# Fitting a nanobody to general stress protein 26

A surface that mixes oily side chains, charges and backbone hydrogen-bonding groups poses a chemical problem: a binder must cover the nonpolar parts without stranding polar groups that were content in water. The site considered here, on general stress protein 26 from Bacilli, was such a surface, and the binder was a nanobody. Every structure and every effect on binding reported here was a computational prediction, not an experimental measurement.

Target sequence: MDALQTAKQILDHSNVGTMATVYKGKPHSRYMTFFHDELTLYTATSKDTDKVDELQNNPYTHILIGYDGDGVGDTYLEILGETTVSDDESMKEKVWNEKLEGWFEGPDDPKLVILKISPQSMRVMNKKGQAPQEVTL

Starting nanobody: EVQLVESGGGLVQAGGSLRLSCVASGIDLEEDMVAWYRQPPGNERDWVATILRGETKYADSVKGRFTVSRDNAKNTLYLQMNSLEPEDTATYYCWDFDVQIWGQGTLVTVSS

Computed backbone of the complex, before any changes:
Amino acid sequence: MDALQTAKQILDHSNVGTMATVYKGKPHSRYMTFFHDELTLYTATSKDTDKVDELQNNPYTHILIGYDGDGVGDTYLEILGETTVSDDESMKEKVWNEKLEGWFEGPDDPKLVILKISPQSMRVMNKKGQAPQEVTL
Amino acid sequence: EVQLVESGGGLVQAGGSLRLSCVASGIDLEEDMVAWYRQPPGNERDWVATILRGETKYADSVKGRFTVSRDNAKNTLYLQMNSLEPEDTATYYCWDFDVQIWGQGTLVTVSS
Repeated sequence: MDALQTAKQILDHSNVGTMATVYKGKPHSRYMTFFHDELTLYTATSKDTDKVDELQNNPYTHILIGYDGDGVGDTYLEILGETTVSDDESMKEKVWNEKLEGWFEGPDDPKLVILKISPQSMRVMNKKGQAPQEVTL
Repeated sequence: EVQLVESGGGLVQAGGSLRLSCVASGIDLEEDMVAWYRQPPGNERDWVATILRGETKYADSVKGRFTVSRDNAKNTLYLQMNSLEPEDTATYYCWDFDVQIWGQGTLVTVSS
């Protein structure tokens, strides 16, 4: 299976990954739940969080996704991405449910934002017996 | 592993008080969007209280009686529940919006 197909399979089966941002020249990371369209990643959050402030100052992010703690051969993706803070209405509707009414006024609340992560590089990591494999974007 | 564990539920008479705890591991409560919800028997889960960047919000049904707070050193979210009413009977959960996970819940039963 080539690197592109492996990357798509990882994204299809793994929703939770780490997302690193830059804060005052230092890394800052947290877990996020992602969804994807092809190789573009998306995650929803509030505009009123540290991660959004950090990404508005420096849009670059680094993501690791797919590692389950199984060691050698537990293949994962490494992604260098550029993040856009988006208020795309269709994506905000897709993530909306009424339990979010404690956080937001509705699916069109400007505080509910989508982080769109456009990959600049992507590598398949930890494939047994193989060096990191670049994914053709 | 990302996990939320609620505790502190129990049986209490109307007018009584309880304090619930939600201990987080694998996430930072100072960073993540975590809030209290409750599910009354036979009903949907309803939002109860949110704390984000030091600001608190409450459902109308609990305003003035419940207080949400956070201890960042213990990575723990609290819900202080005072003047409890039978209508407060529910399983109480915390939920992390960023990773989309629930805790297991803790049952609160308020008797007349």

Residues are numbered sequentially along each chain, not by an antibody scheme. In the starting model, the nanobody's CDR3 lay against a target strand carrying Tyr31, Met32 and Thr33. Parts of CDR1, CDR2 and the framework met a helical stretch from the target's Lys99 to Trp103, while other CDR1 and CDR2 residues faced its polar segment from Asp48 to Lys51.

A script chose the mutations, all of them in the nanobody. Each design was built on and compared with the template, meaning the best design up to that point.

## G26K/T50S

The G26K/T50S design ranked better than the starting nanobody and became the template. In CDR2, Thr50 had rested against the target's Trp103. Ser50 kept that contact, also touched Gly102 and hydrogen-bonded to its backbone. Losing a methyl group may have let the hydroxyl approach more closely. Position 26 in CDR1 only grazed the target's Tyr31, whether glycine or lysine. Nearby, the nanobody's Glu31 gave up a salt bridge to Arg30 and gained a hydrogen bond to the Asp50 backbone. Neither mutation was tested alone, so the credit could not be divided.

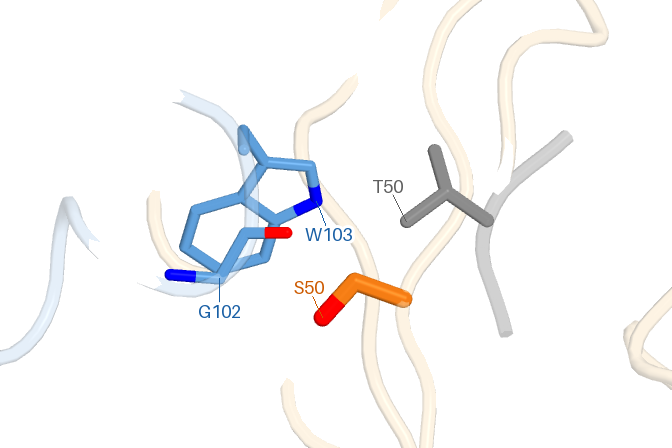
T50S beside the target's Gly102 and Trp103, with the old side chain gray, the new one orange and target residues blue. Throughout, dashed lines are the polar contacts of just the one model drawn; only those that persist from model to model count as bonds in the text.

## F97Y

F97Y left the ranking essentially unchanged, and the template stayed. Phe97 in CDR3 lay against the target's Lys99, Leu100 and Trp103, with its backbone hydrogen-bonded to Thr33. Tyrosine preserved all of this and added some packing on Thr33. The site apparently had room for a hydroxyl on the ring but gained little from it.

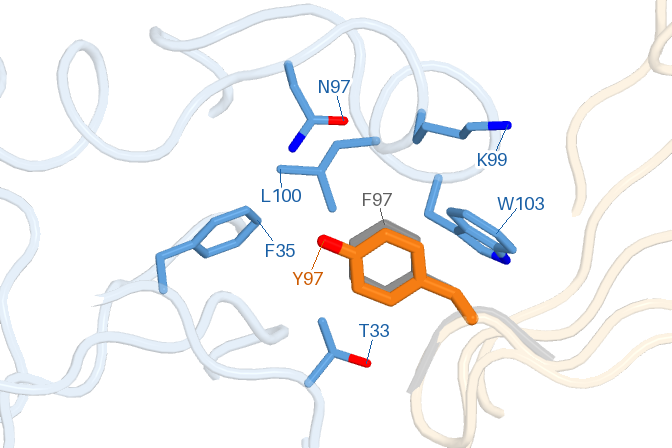
F97Y among the target's Thr33, Lys99, Leu100 and Trp103.

## R53P/D98E/V99I

Combining R53P/D98E/V99I gave a design predicted to bind far worse, with no reliable placement on the target. In the template, Arg53 of CDR2 formed a salt bridge with the target's Asp50. In CDR3, Asp98 hydrogen-bonded through its backbone to Thr33, and Val99 touched Tyr31. Proline removed a positive charge and restricted the backbone, while the other mutations enlarged side chains beside the target strand. Any of them could have contributed.

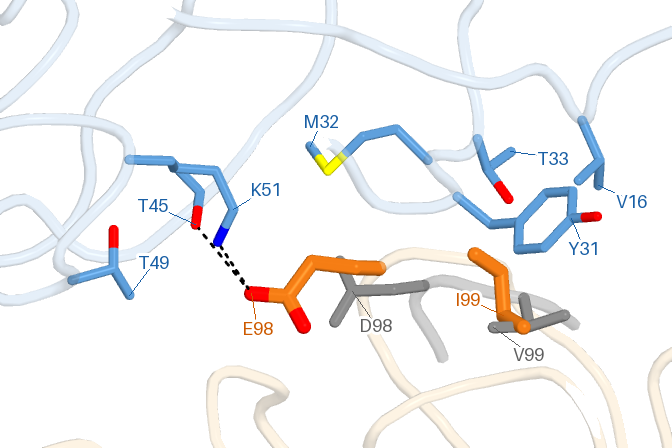
D98E and V99I near the target's Tyr31, Met32, Thr33 and Lys51.

## E31L

With E31L, the nanobody ranked far worse and had no dependable pose. Glu31 in CDR1 had touched the target's Thr49 and Asp50 and made hydrogen bonds with Asp50 and Lys51. Its closeness to the negative Asp50 might have looked like a liability, but leucine cannot accept a side-chain hydrogen bond from the backbone there. That polar fit probably mattered more than the repulsion.

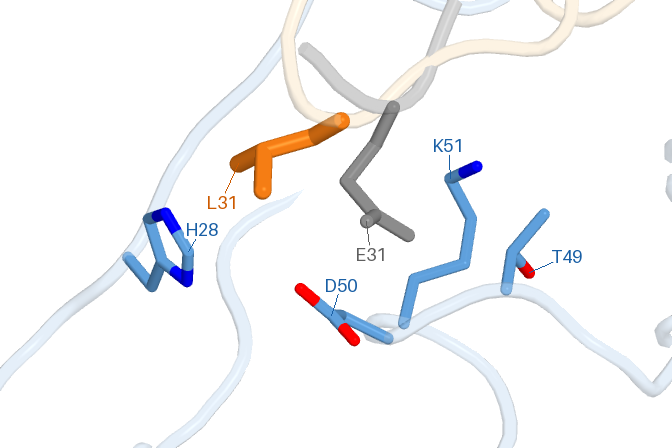
E31L next to the target's Thr49, Asp50 and Lys51.

## F97T/D98E

The F97T/D98E pair was predicted to bind far worse, and the nanobody shifted on the target. Thr97 reached only Leu100, losing the ring's contacts with Lys99 and Trp103. Glu98 gained a hydrogen bond to the target's Thr45 and a salt bridge to Lys51, but the nanobody's Glu31 lost its bond to the Asp50 backbone. Attractive new polar contacts did not ensure a better interface overall.

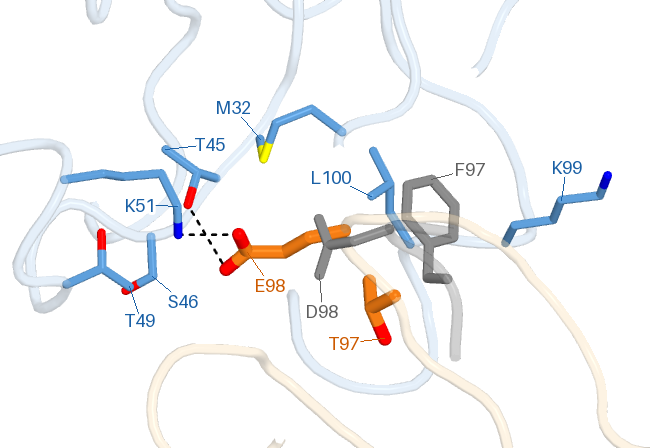
F97T and D98E with the target's Met32, Thr45, Lys51, Lys99 and Leu100.

## D98N

D98N ranked far worse than the template, although it only exchanged a carboxylate for an amide of similar size. Asn98 kept the backbone-to-backbone bond with the target's Thr33 and touched Met32, but a further hydrogen bond to Thr33 disappeared. Elsewhere, the nanobody's Glu31 let go of Thr49 and the Asp50 backbone. Because Asp98 had bonded through its main chain, the contacts did not fully explain the loss. Its side chain may have shaped the loop or complemented the target's Lys51, its salt-bridge partner in the starting model.

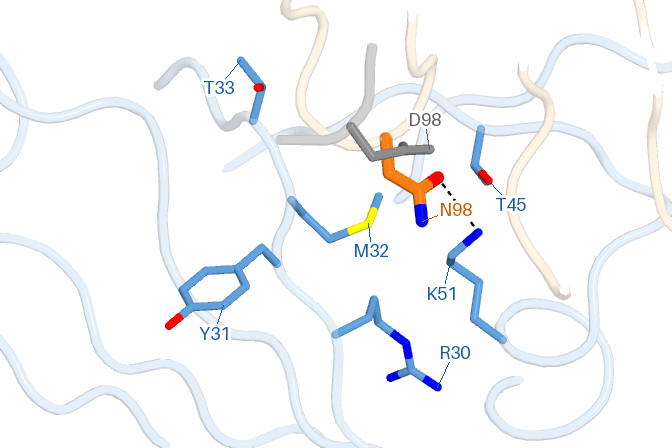
D98N beside the target's Met32, Thr33, Thr45 and Lys51.

## F97V

Predicted binding was far worse with F97V, and the model found no convincing pose. Valine is hydrophobic, but it is short and branches close to the backbone. It probably could not span the target's Lys99, Leu100 and Trp103 as phenylalanine and tyrosine had.

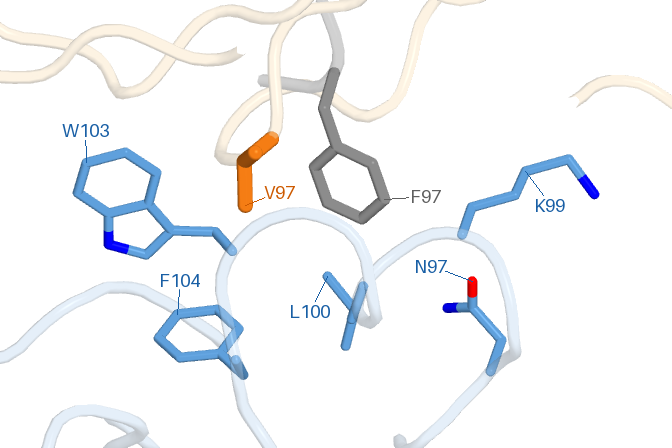
F97V facing the target's Lys99, Leu100 and Trp103.

## A35F/K57N

A35F/K57N ranked far worse and altered the pose. Both positions, 35 in CDR1 and 57 in CDR2, still touched the target's Trp103. However, Asn57 lacked the lysine's salt bridge to Glu105 and its hydrogen bond to the Glu101 backbone, and Phe35 put a large ring where a methyl group had fitted. Lost polar contacts, crowding or both could have been responsible.

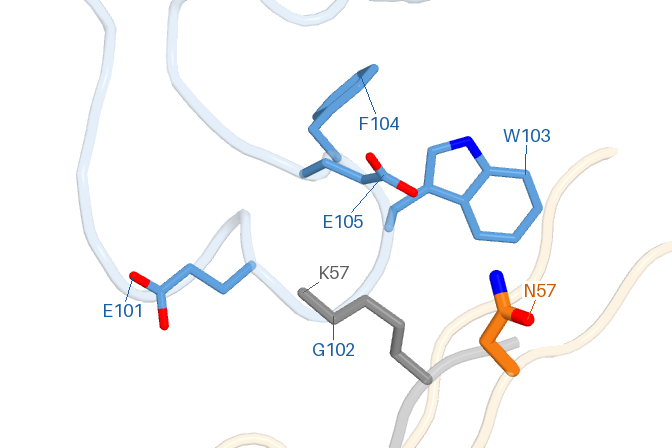
K57N near the target's Glu101, Trp103 and Glu105.

## D98T

The D98T design was predicted to bind far worse and could not be placed with confidence. Threonine generally suits extended backbones, yet it did not substitute for aspartate opposite the target's Thr33. Like asparagine, it removed the negative charge, and its branching may also have disturbed CDR3.

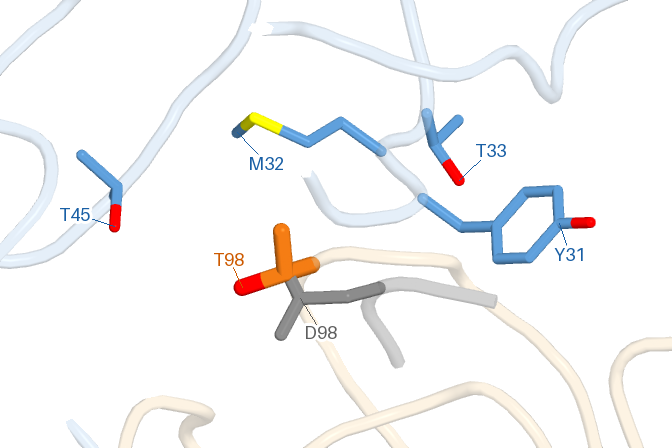
D98T alongside the target's Tyr31, Met32 and Thr33.

## D98S

D98S, too, ranked far worse. Ser98 resembled Asn98, keeping the main-chain pairing with the target's Thr33 and touching Met32 while losing the additional bond to Thr33. The nanobody's Glu31 again lost Thr49 and the Asp50 backbone. Since serine is small and unbranched, bulk could not be the common explanation at position 98, and the missing carboxylate became the likelier cause.

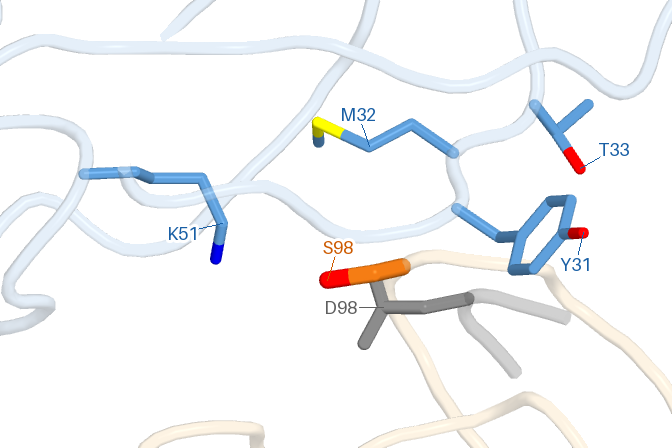
D98S with the target's Met32, Thr33 and Lys51.

## S50N/F97V/D98S

The S50N/F97V/D98S design was predicted to bind far worse, with no trustworthy pose. It replaced the serine that bonded to the target's Gly102, the ring against Leu100 and Trp103, and the aspartate opposite Thr33. F97V and D98S had each been very damaging alone, so little could be learned about asparagine at position 50.

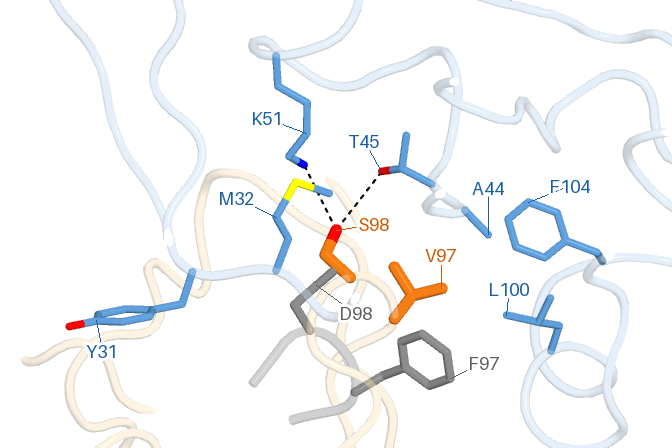
F97V and D98S near the target's Met32, Thr45, Lys51 and Leu100.

## R53F

Introducing R53F made the nanobody rank far worse and left its placement uncertain. Phenylalanine could not reproduce the salt bridge from Arg53 to the target's Asp50. An uncharged ring was presumably a poor partner for a segment that also carried Asp48 and Thr49.

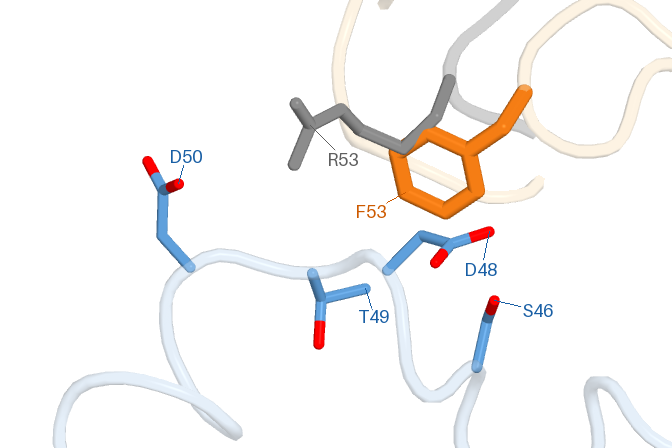
R53F facing the target's Asp48, Thr49 and Asp50.

## R53K

R53K was predicted to bind better and joined G26K/T50S in the template. Lys53 lay against the target's Thr49, although this model did not show the salt bridge to Asp50. The neighboring Leu52 gained contact with Trp103, while the nanobody's Trp95 lost contact with Lys99. These changes did not clearly account for the gain. One reading was that lysine kept a positive charge near the acidic segment, as phenylalanine had not, with a slimmer tip that fitted more easily than arginine's.

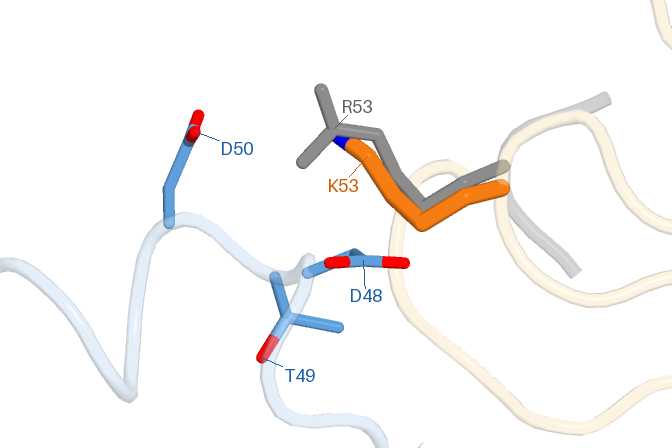
R53K facing the target's Asp48, Thr49 and Asp50.

## V34I/S50T

Against this template, V34I/S50T ranked far worse. The backbone of Val34 in CDR1 had hydrogen-bonded to the target's Trp103, whereas Ile34 made only marginal contact with it. Restoring Thr50 kept packing on Trp103 but removed the contact and hydrogen bond with Gly102. This agreed with a preference for serine at position 50 without proving it, since both mutations added bulk.

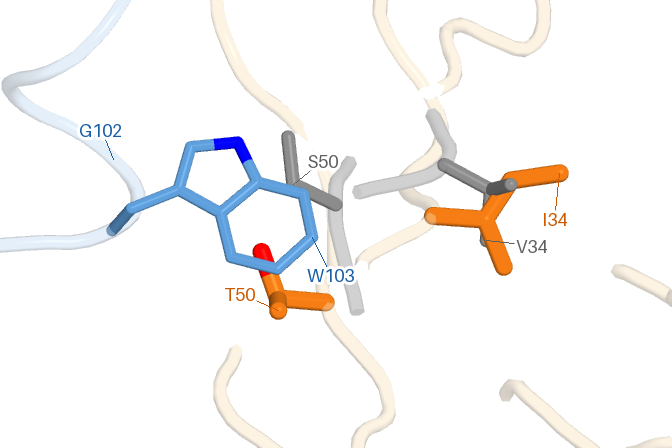
V34I and S50T around the target's Gly102 and Trp103.

## F97W/D98A

F97W/D98A was predicted to bind far worse. Trp97 still lay on the target's Leu100 and Trp103, trading packing on Thr33 for Asn97 and Lys99, and Ala98 retained the backbone bonds to Thr33. In CDR2, Leu52 lost contact with the target's Ser46, and Lys57 lost a bond to the Phe104 backbone. The local contacts explained little, though they showed that preserving the Thr33 bonds was not enough. With Asp98 removed, tryptophan could not be judged separately.

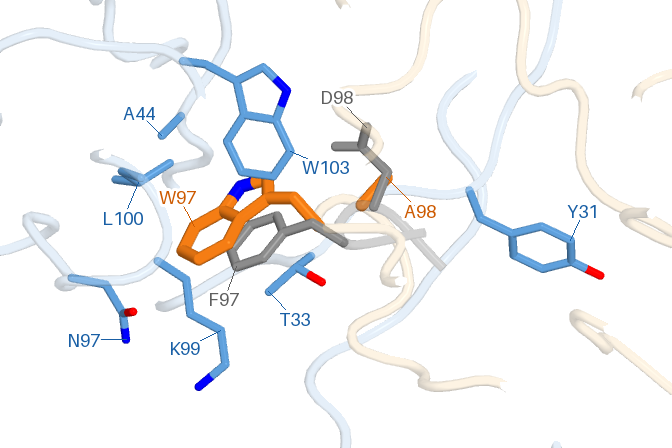
F97W and D98A among the target's Thr33, Asn97, Lys99, Leu100 and Trp103.

## I27E/V34A/D98N

The nanobody ranked far worse with I27E/V34A/D98N, and its pose moved. In CDR1, Glu27 only brushed the target's Tyr31, on which isoleucine had packed, and Ala34 lost the backbone bond to Trp103. Asn98 found a hydrogen bond to the target's Lys51, but the nanobody's Glu31 lost its bonds to Asp50 and Lys51. D98N had already been costly alone, leaving the effects of the other mutations unresolved.

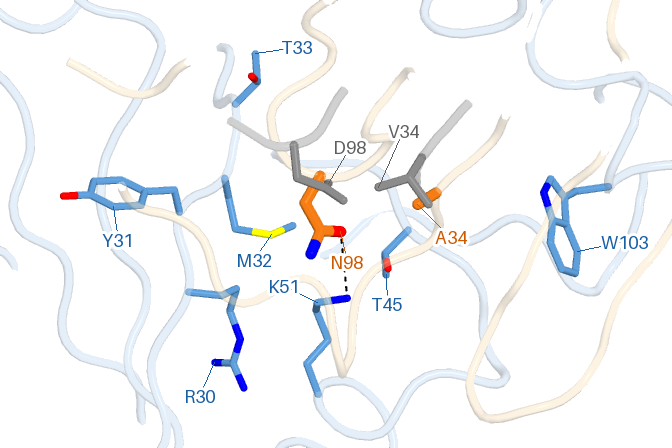
V34A and D98N with the target's Met32, Thr33, Lys51 and Trp103.

## I27Y/F97Y/V99A

I27Y/F97Y/V99A ranked better and became the template. Tyr27 in CDR1 and Ala99 in CDR3 both packed on the target's Tyr31, as their predecessors had. Tyr97 kept the contacts with Thr33, Leu100 and Trp103, added Lys99 and hydrogen-bonded to the target's Asn97. The nanobody's Glu30 also gained a hydrogen bond to His28. A larger side chain at 27 and a smaller one at 99 may have fitted better around Tyr31. F97Y alone had been neutral on an earlier template, so no single mutation could be credited.

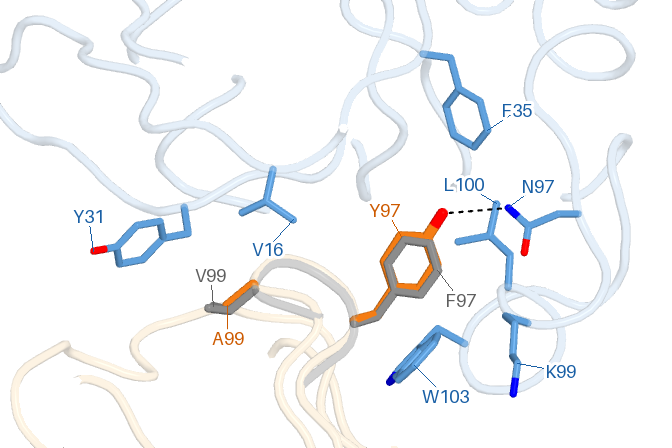
F97Y and V99A near the target's Tyr31, Asn97, Leu100 and Trp103.

## E31Y/M33V/D98Y

With E31Y/M33V/D98Y, predicted binding was far worse and no credible pose emerged, so the template was kept. Glu31 had bonded to the backbone of the target's Asp50 and Lys51 and formed a salt bridge with Lys51. Met33 in CDR1 had packed on Leu100, Trp103 and Phe104, and Asp98 had paired with Thr33. Replacing the carboxylates with rings while shortening the methionine probably disturbed all these regions together.

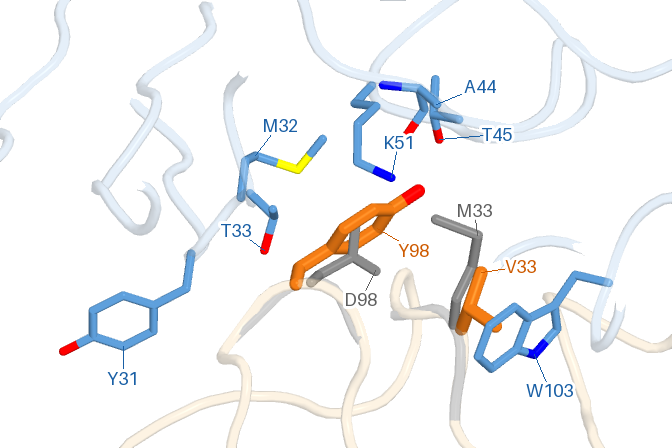
M33V and D98Y, laid onto the template's pose, near the target's Met32, Thr33, Lys51 and Trp103.

## What the target wants from a binder

The best design carried G26K/I27Y/T50S/R53K/F97Y/V99A. It ranked far better than the starting nanobody, and its interface was predicted with confidence.

Final nanobody: EVQLVESGGGLVQAGGSLRLSCVASKYDLEEDMVAWYRQPPGNERDWVASILKGETKYADSVKGRFTVSRDNAKNTLYLQMNSLEPEDTATYYCWDYDAQIWGQGTLVTVSS

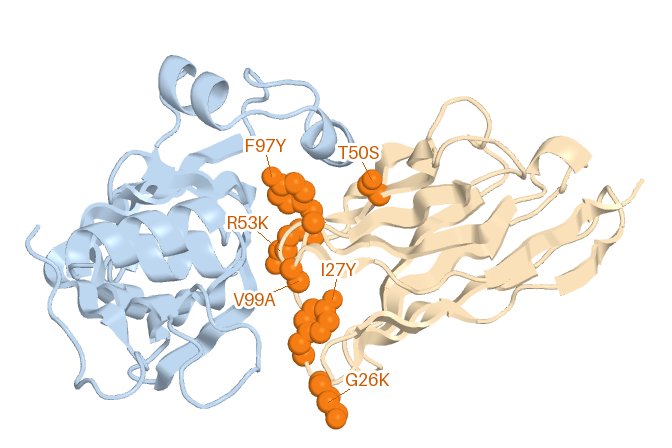
The whole final complex, with the target pale blue, the nanobody pale orange and the side chains that differ from the start as orange spheres.

The predictions favored close packing around the target's Leu100 and Trp103. Nanobody position 97 called for an aromatic ring, phenylalanine or tyrosine, with Met33, Ala35, Leu52 and Trp95 completing the cover. Ser50 added a hydrogen bond to the Gly102 backbone, and the backbone of Val34 bonded to Trp103. Along the target strand, CDR3 paired with Thr33, while Tyr27 and Ala99 met Tyr31. The preferences at 27, 50 and 99 rested only on combined mutations.

The favored polar residues were Asp98 opposite the target's Thr33, Glu31 against Asp50 and Lys51, and a positive residue at 53, preferably lysine, which formed a salt bridge with Asp50 in the final model. Lys57 paired with the target's Glu105, though it was never mutated alone.

The predictions argued against shrinking the ring at 97, putting hydrophobic residues at 31 or 53, and replacing Asp98, even with a close chemical relative. They also gave reason for caution about added bulk at 34, 35 and 50, beside the target's Trp103.